# Mutations in a minibinder against a HicB-like antitoxin

A tyrosine on an exposed β-strand marks this site on the target, a HicB-like antitoxin domain protein from Exiguobacterium. Beside it lie a partly hydrophobic helix and an acidic hairpin. Every statement about binding is inferred from predicted structures, and nothing has been measured.

Target sequence: MQKFKYYAVITPDLEDGGFLVRFPDLENVYTEGETLLESVKHAEEVLESMLEVMIDYNDEFSPPSPVSEITIAEGESLVAVEVNVTPKGTTGDFRR

Starting binder: QDRRIWYAIYERGDALYIIFRDPDAARALSGLRNVEMREDPDGTVIIRIPRGEDADEVLDFLIDHLEDRIAETGSPRHRRLFKQMIKDLRRLQ

Computed backbone of the complex, before any changes:
Amino acid sequence: MQKFKYYAVITPDLEDGGFLVRFPDLENVYTEGETLLESVKHAEEVLESMLEVMIDYNDEFSPPSPVSEITIAEGESLVAVEVNVTPKGTTGDFRR
Amino acid sequence: QDRRIWYAIYERGDALYIIFRDPDAARALSGLRNVEMREDPDGTVIIRIPRGEDADEVLDFLIDHLEDRIAETGSPRHRRLFKQMIKDLRRLQ
Repeated sequence: MQKFKYYAVITPDLEDGGFLVRFPDLENVYTEGETLLESVKHAEEVLESMLEVMIDYNDEFSPPSPVSEITIAEGESLVAVEVNVTPKGTTGDFRR
Repeated sequence: QDRRIWYAIYERGDALYIIFRDPDAARALSGLRNVEMREDPDGTVIIRIPRGEDADEVLDFLIDHLEDRIAETGSPRHRRLFKQMIKDLRRLQ
């Protein structure tokens, strides 16, 4: 089991309500939620799932940026997301 | 039923990884041939494209699927997420 912590930025969708989620240190990782609390839950699940894949392939991760280096816009929320990831030991089970 | 949708696209070392969760993803993508793909029990699809392989056919297939999802979904947030994913995929071509 390995513990990871990254910051997520949660942005209100001013047109349709709900929220969009991004990770400053994890490029091209996105999800959404209907409420702020749901968005935090979805951020945890996405982070866990992505890191499980990366660990299965022995990939290295960028360390999280210090909170002082993360800039958010007015109305956005910055949340710390912590997950525990256990390597599955099934690396290389891709099939065609 | 409203299900979580998320994606991640990252390039690392020897491969491009595309990770995608959408309720219909596994069935819709079952037509891909000659691609390293895994489906987790929760419905997440992981696609791995080794460095040096031509990804364009896989990317085109994914984009076509996402365009269908954009036309089908009644959720503005899901539509925006799918559009963003298409932008990210096209940058890889």

The 93-residue binder pairs its first strand with the target strand bearing Tyr30, lays its sheet against the target helix, and reaches the hairpin with its third helix. All mutations are in the binder. Each variant is built on and compared with the baseline, the best design so far.

## Q84L

Gln84, on the third helix, packs against target Tyr30. Replacing it with leucine leaves predicted binding about the same. Leu84 meets the same ring, which apparently accepts either side chain.

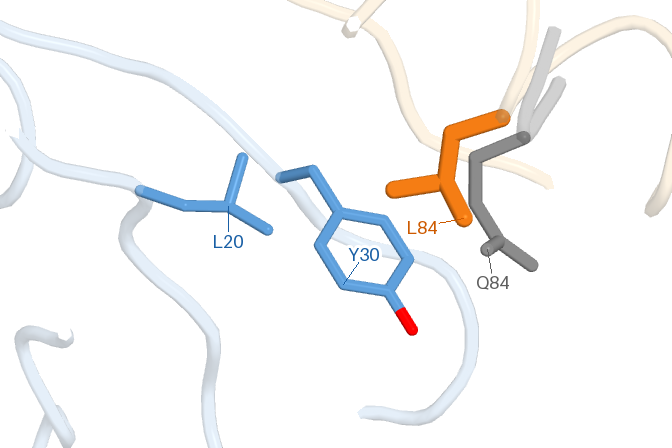
Q84L beside target Leu20 and Tyr30, with the old side chain gray, the new one orange and target residues blue. These views use one predicted model apiece and draw its polar contacts as dashes; the text counts only contacts that most of the models share.

## R4K

Arg4, in the opening loop, packs on target His42 and Glu45 and forms a salt bridge with the latter. Lysine is computed to be neutral. It retains the positive charge and reproduces these contacts.

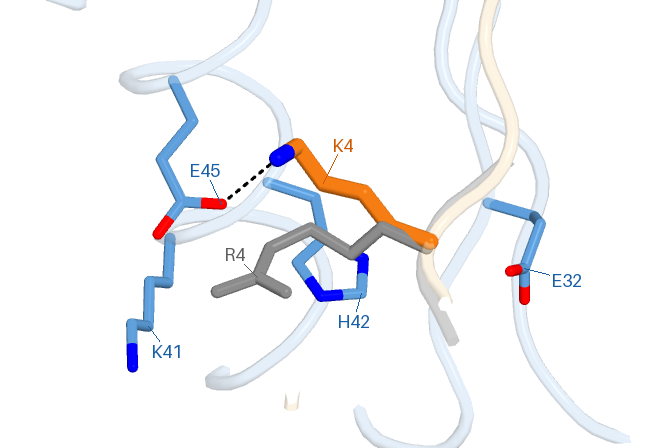
R4K with target His42 and Glu45.

## I5R+Y7V+I9N+E36S

Ile5, Tyr7 and Ile9 make backbone hydrogen bonds to target Thr31, Tyr30 and Asn28, respectively, while Glu36 grazes the target's tail. The variant is predicted to bind more weakly, and no reliable pose emerges. Disturbed strand pairing is a plausible cause, but no single mutation can be blamed.

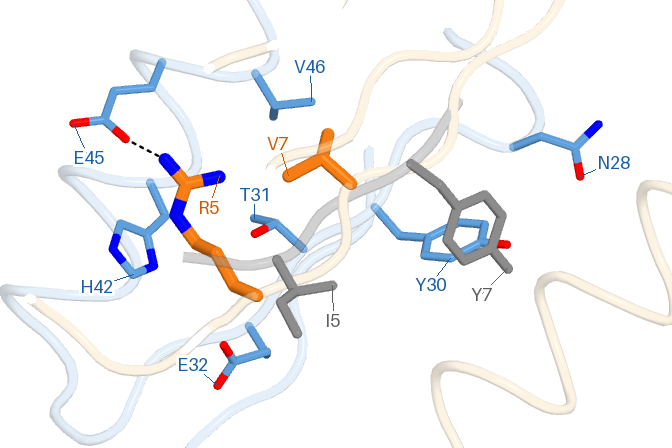
I5R and Y7V near target Tyr30 and Thr31.

## R48K+R80P

Binder Arg48 rests on target Tyr57, and Arg80 forms salt bridges with target Asp13, Glu15 and Asp16. Predicted binding hardly moves. Lys48 shifts to target Phe94, and Pro80 touches the two aspartates without pairing charges, suggesting that those bridges are dispensable.

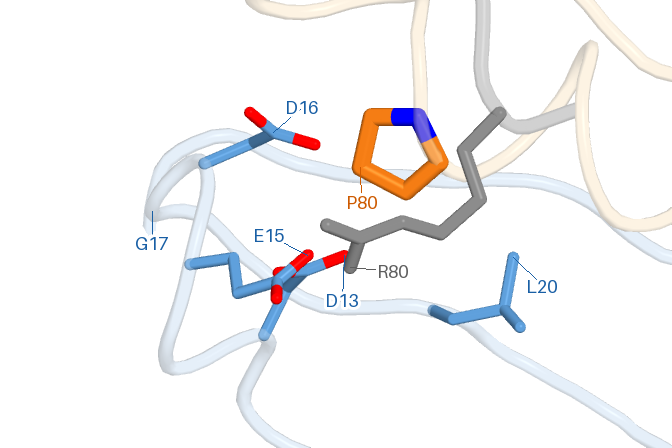
R80P beside target Asp13, Glu15 and Asp16.

## R38Q

On the third strand, Arg38 pairs with target Asp56 and packs on target Phe94. The computed effect of glutamine is negligible. It keeps the packing but loses the salt bridge, which seems to contribute little.

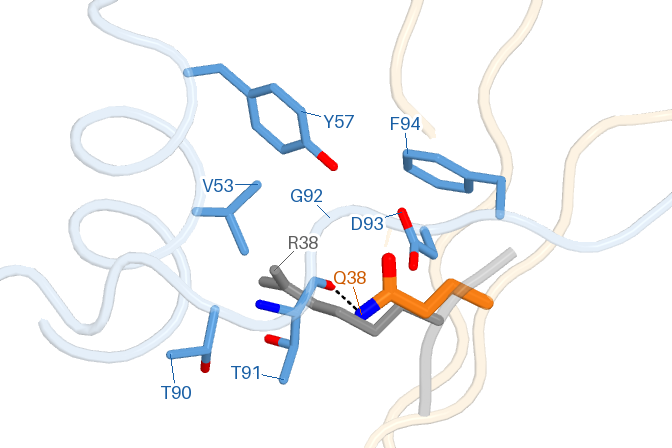
R38Q near target Tyr57 and Phe94.

## R91Y

Arg91, near the end of the third helix, only brushes target Asn28. Tyrosine makes no appreciable difference to predicted binding. It finds no lasting contact, consistent with a peripheral position.

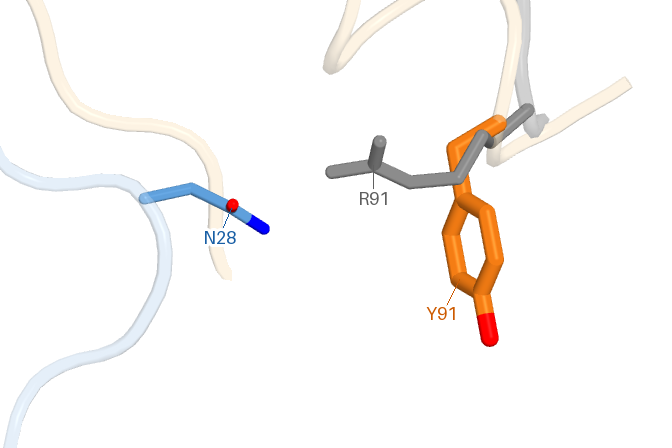
R91Y with target Asn28.

## R12K

Arg12, on the first strand, packs on target Asp59 and Glu60 and hydrogen-bonds to the latter's backbone. The lysine variant is predicted to bind about as tightly. It preserves these contacts, so either basic residue appears to suit this acidic loop.

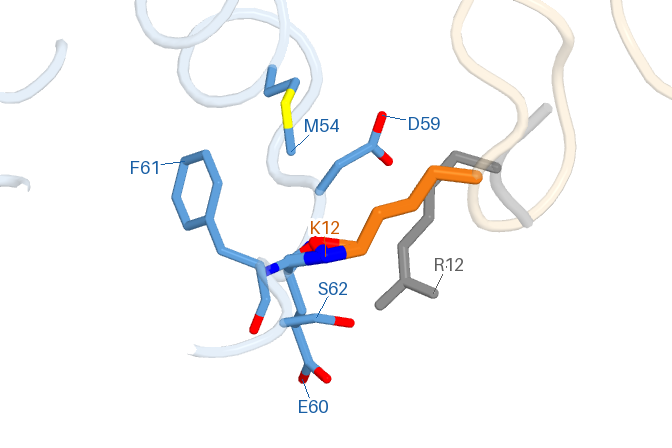
R12K beside target Asp59 and Glu60.

## I9A+M37D+R38N+L81A

Ile9 and Met37 pair with the backbones of target Asn28 and Arg95. Arg38 contacts target Asp56 and Phe94, and Leu81 covers target Tyr30, Thr31 and Glu32. Together the mutations are computed to be unfavorable, leaving the binder's placement uncertain. Trimming hydrophobic side chains may weaken the fold or the interface, though the causes cannot be separated.

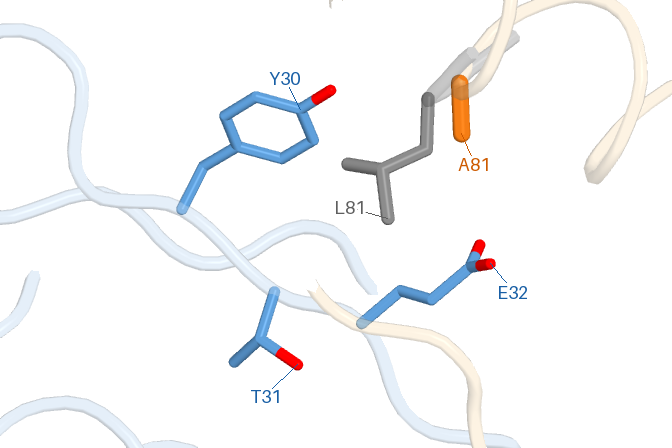
L81A over target Tyr30, Thr31 and Glu32.

## R4H+D68R

Arg4 forms its salt bridge with target Glu45, whereas Asp68, on the second helix, has no steady target contact. This pair is predicted to bind more tightly and becomes the baseline. His4 still packs on target His42 and Glu45, now hydrogen-bonding to the glutamate. Arg68 stays off the interface but makes the binder more positive, which could suit an acidic target. Either mutation may be responsible.

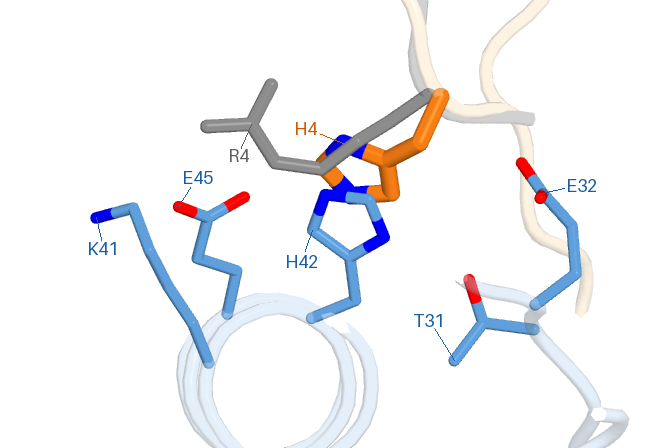
R4H with target His42 and Glu45.

## Y7F+I9V+R38W+R77V

Tyr7 and Ile9 pair with the target strand, Arg38 bridges to target Asp56, and Arg77 bridges to target Glu32 and Glu34. Computed binding weakens, and the complex has no dependable pose. Valine cannot replace Arg77's charge among these acidic residues, which is one possible reason among several.

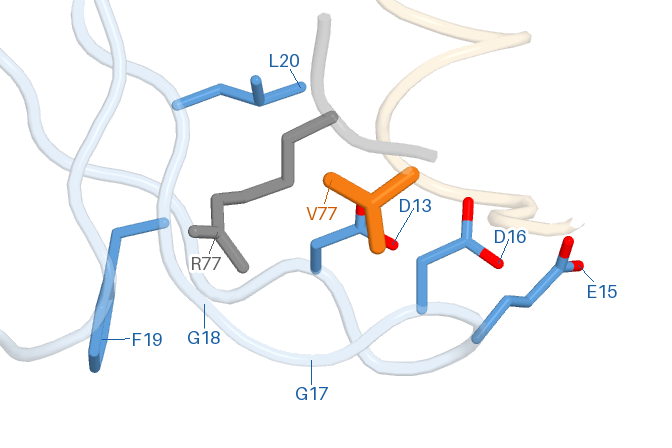
R77V near target Asp13, Glu15 and Asp16, with the variant laid onto the earlier design's pose.

## Y10F+L81K

Tyr10 packs on target Met54, and Leu81 on target Tyr30 and Thr31. The combination is computed to be neutral. Phe10 extends to target Met50 and Val53, while Lys81 moves to target Glu32. Both changes may be tolerated, or a gain may offset a loss.

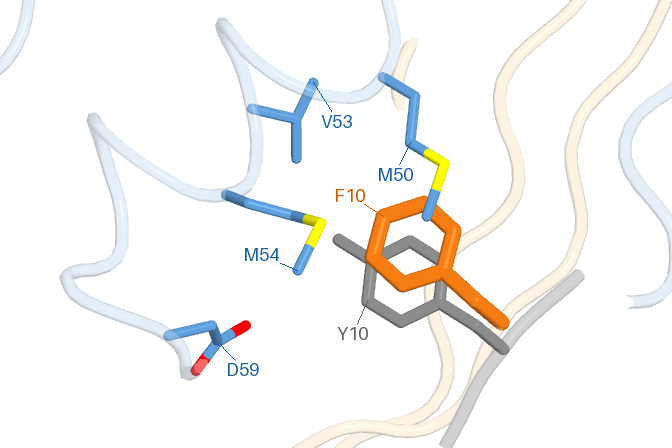
Y10F against target Met50, Val53 and Met54.

## A8S+E36R

Ala8 sits against target Val29 and Met50, and Glu36 lightly touches target Arg95. The result is computed to be unfavorable. Ser8 keeps the same neighbors, and Arg36 just reaches target Phe94. A hydroxyl in a hydrophobic pocket could be costly, as could a positive charge near the tail's arginines.

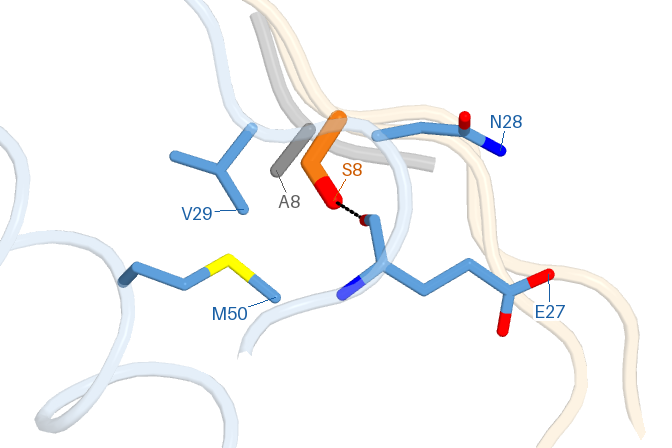
A8S with target Val29 and Met50.

## D2E

Asp2 lies close to the like charge of target Glu45. Lengthening it to glutamate has no clear effect on predicted binding. Glu2 makes no steady contact, so any repulsion relieved is probably minor.

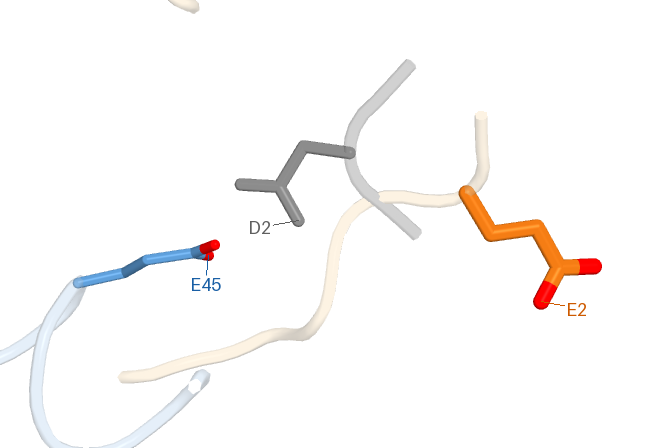
D2E near target Glu45.

## I46V+R80A

Binder Ile46 packs on target Val53, while Arg80 bridges to target Asp13 and Asp16 and touches target Leu20. Predicted binding holds level. Binder Val46 contacts target Val53 and Phe94, and Ala80 loses touch with the target, again suggesting that Arg80 is not essential.

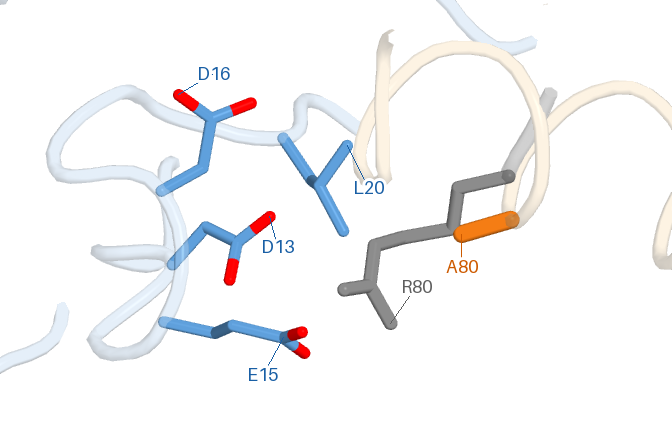
R80A beside target Asp13, Asp16 and Leu20.

## E36F+Q84L

Glu36 scarcely reaches target Arg95, and Gln84 lies on target Tyr30. These mutations are computed to be favorable, and both are carried forward. Phe36 packs on target Asp93, Phe94 and Arg95, new hydrogen bonds form with the tail, and Leu84 stays on the tyrosine. Since Q84L alone was neutral on an earlier baseline, Phe36 is the likelier contributor, perhaps by giving the tail a broad surface to settle on.

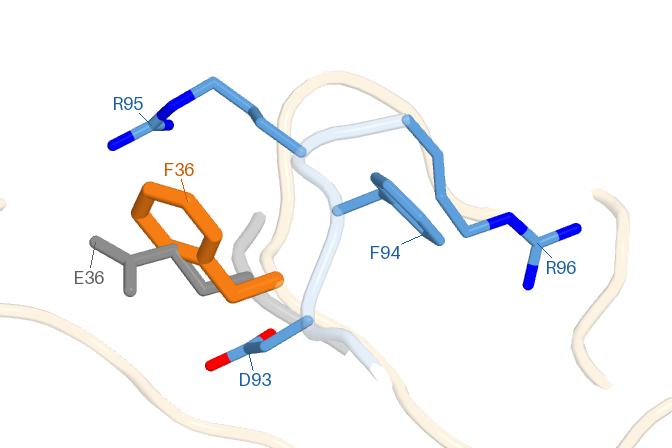
E36F against target Asp93, Phe94, Arg95 and Arg96.

## W6S

Trp6, on the first strand, packs against target Thr31, Val46, Ser49 and Met50. With serine, the binder is predicted to bind far more tightly, making this the new baseline. Ser6 hydrogen-bonds to target Thr31 and still touches target Val46. The indole was probably too bulky for the space between strand and helix, where a small polar side chain fits more easily.

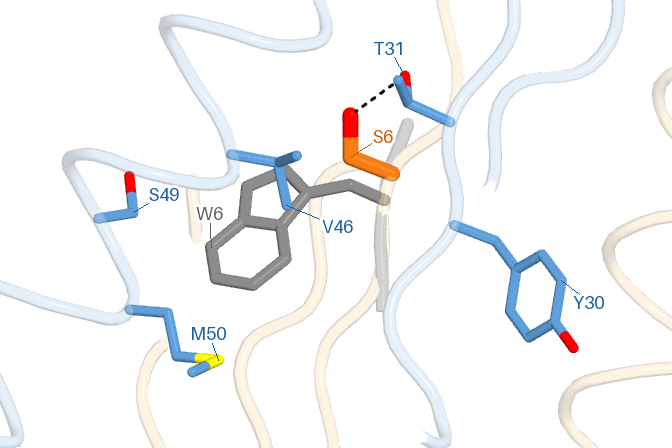
W6S among target Thr31, Val46, Ser49 and Met50.

## Y7H+L84F

Tyr7 and Leu84 both pack on target Tyr30, with Tyr7 also pairing with its backbone. The variant is predicted to bind much more weakly. His7 and Phe84 retain all these interactions, so the contacts do not explain the size of the loss. Altered ring packing is conceivable, from either mutation or both.

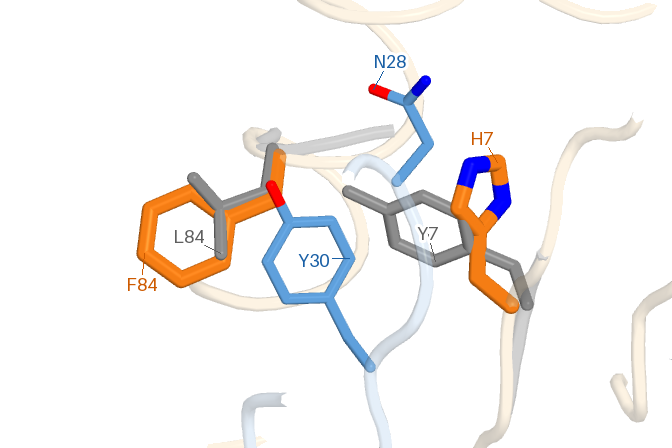
Y7H and L84F around target Tyr30.

## E53A+P76V

Binder Glu53, in a loop, forms a salt bridge with target Arg95, and Pro76 packs on target Asp16. Little changes in computed binding. Ala53 gives up the bridge and Val76 keeps the packing, suggesting that neither original side chain is critical.

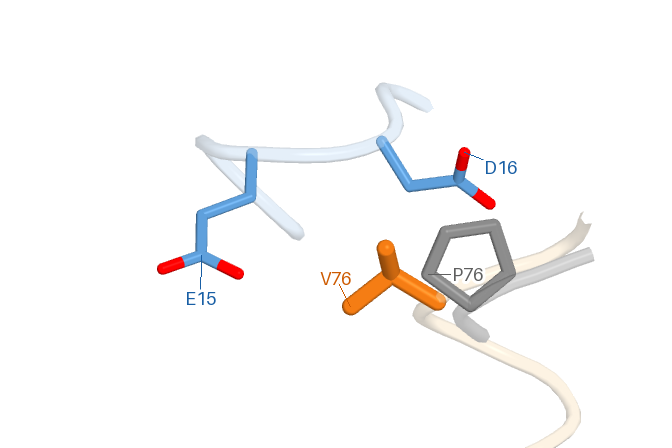
P76V beside target Glu15 and Asp16.

## D2N+Y17A+R38E+D42Y

Asp2 is near target Glu45, and Tyr17 packs on target Val53 and Tyr57. Arg38 bridges to target Asp56 and Asp93 but also approaches target Lys88, while Asp42 has no steady contact. The set is computed to be favorable and is retained.

Binder Tyr42 now packs on target Glu45 and hydrogen-bonds to target Glu48. Asn2 and binder Glu38 make no steady contact, and Ala17 barely reaches its former partners, while binder Tyr10 and Ala15 take up target Tyr57. Removing acidic groups near the target's glutamates and repacking around its tyrosine could both help, but no mutation is isolated.

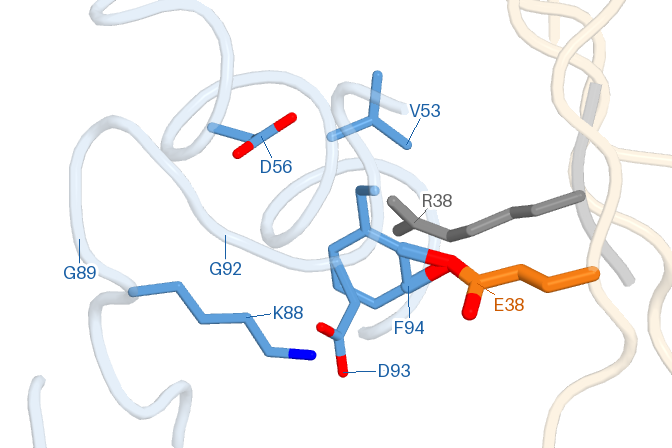
R38E near target Asp56, Lys88 and Asp93.

## The final design

The best design carries D2N+R4H+W6S+Y17A+E36F+R38E+D42Y+D68R+Q84L. It is predicted to bind far more tightly than the starting binder, with a confidently modelled interface.

Final binder: QNRHISYAIYERGDALAIIFRDPDAARALSGLRNVFMEEDPYGTVIIRIPRGEDADEVLDFLIDHLERRIAETGSPRHRRLFKLMIKDLRRLQ

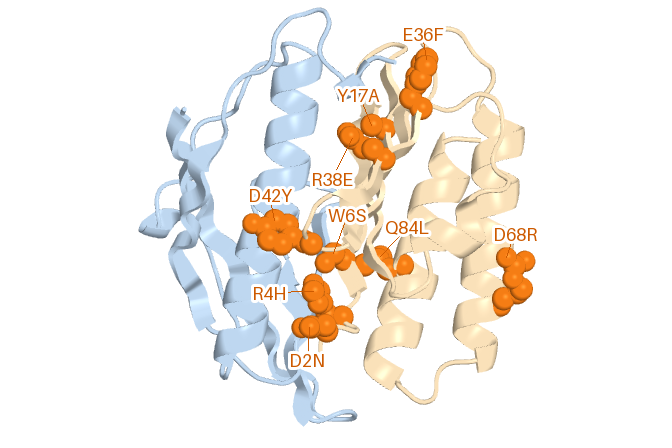
The final complex, with the target pale blue, the binder pale orange and side chains that differ from the start as orange spheres.

## What the predictions favor

The predictions favor a binder whose positions 5, 7 and 9 pair with the target backbone from Asn28 to Glu32. Small residues belong between them: serine at 6 to hydrogen-bond with target Thr31, and probably alanine at 8 against target Val29 and Met50. Binder Tyr7, Leu81 and Leu84 surround target Tyr30.

Along the target helix, an aromatic residue at binder position 10 and aliphatic ones at 19 and 46 cover the patch formed by target Met50, Val53 and Met54. Binder His4 and Tyr42 offer hydrogen bonds to the helix's glutamates, while Arg77 and His78 engage target Glu32. Phe36 accompanies a predicted gain, although its tail contacts do not persist in the final model. The salt bridges from binder positions 38, 53 and 80 appear optional.

The clearest thing to avoid is tryptophan at position 6. The predictions also disfavor Y7H+L84F, A8S+E36R, and broad changes that include the pairing strand's Tyr7 or Ile9, although these warnings apply to the combinations rather than to any single mutation.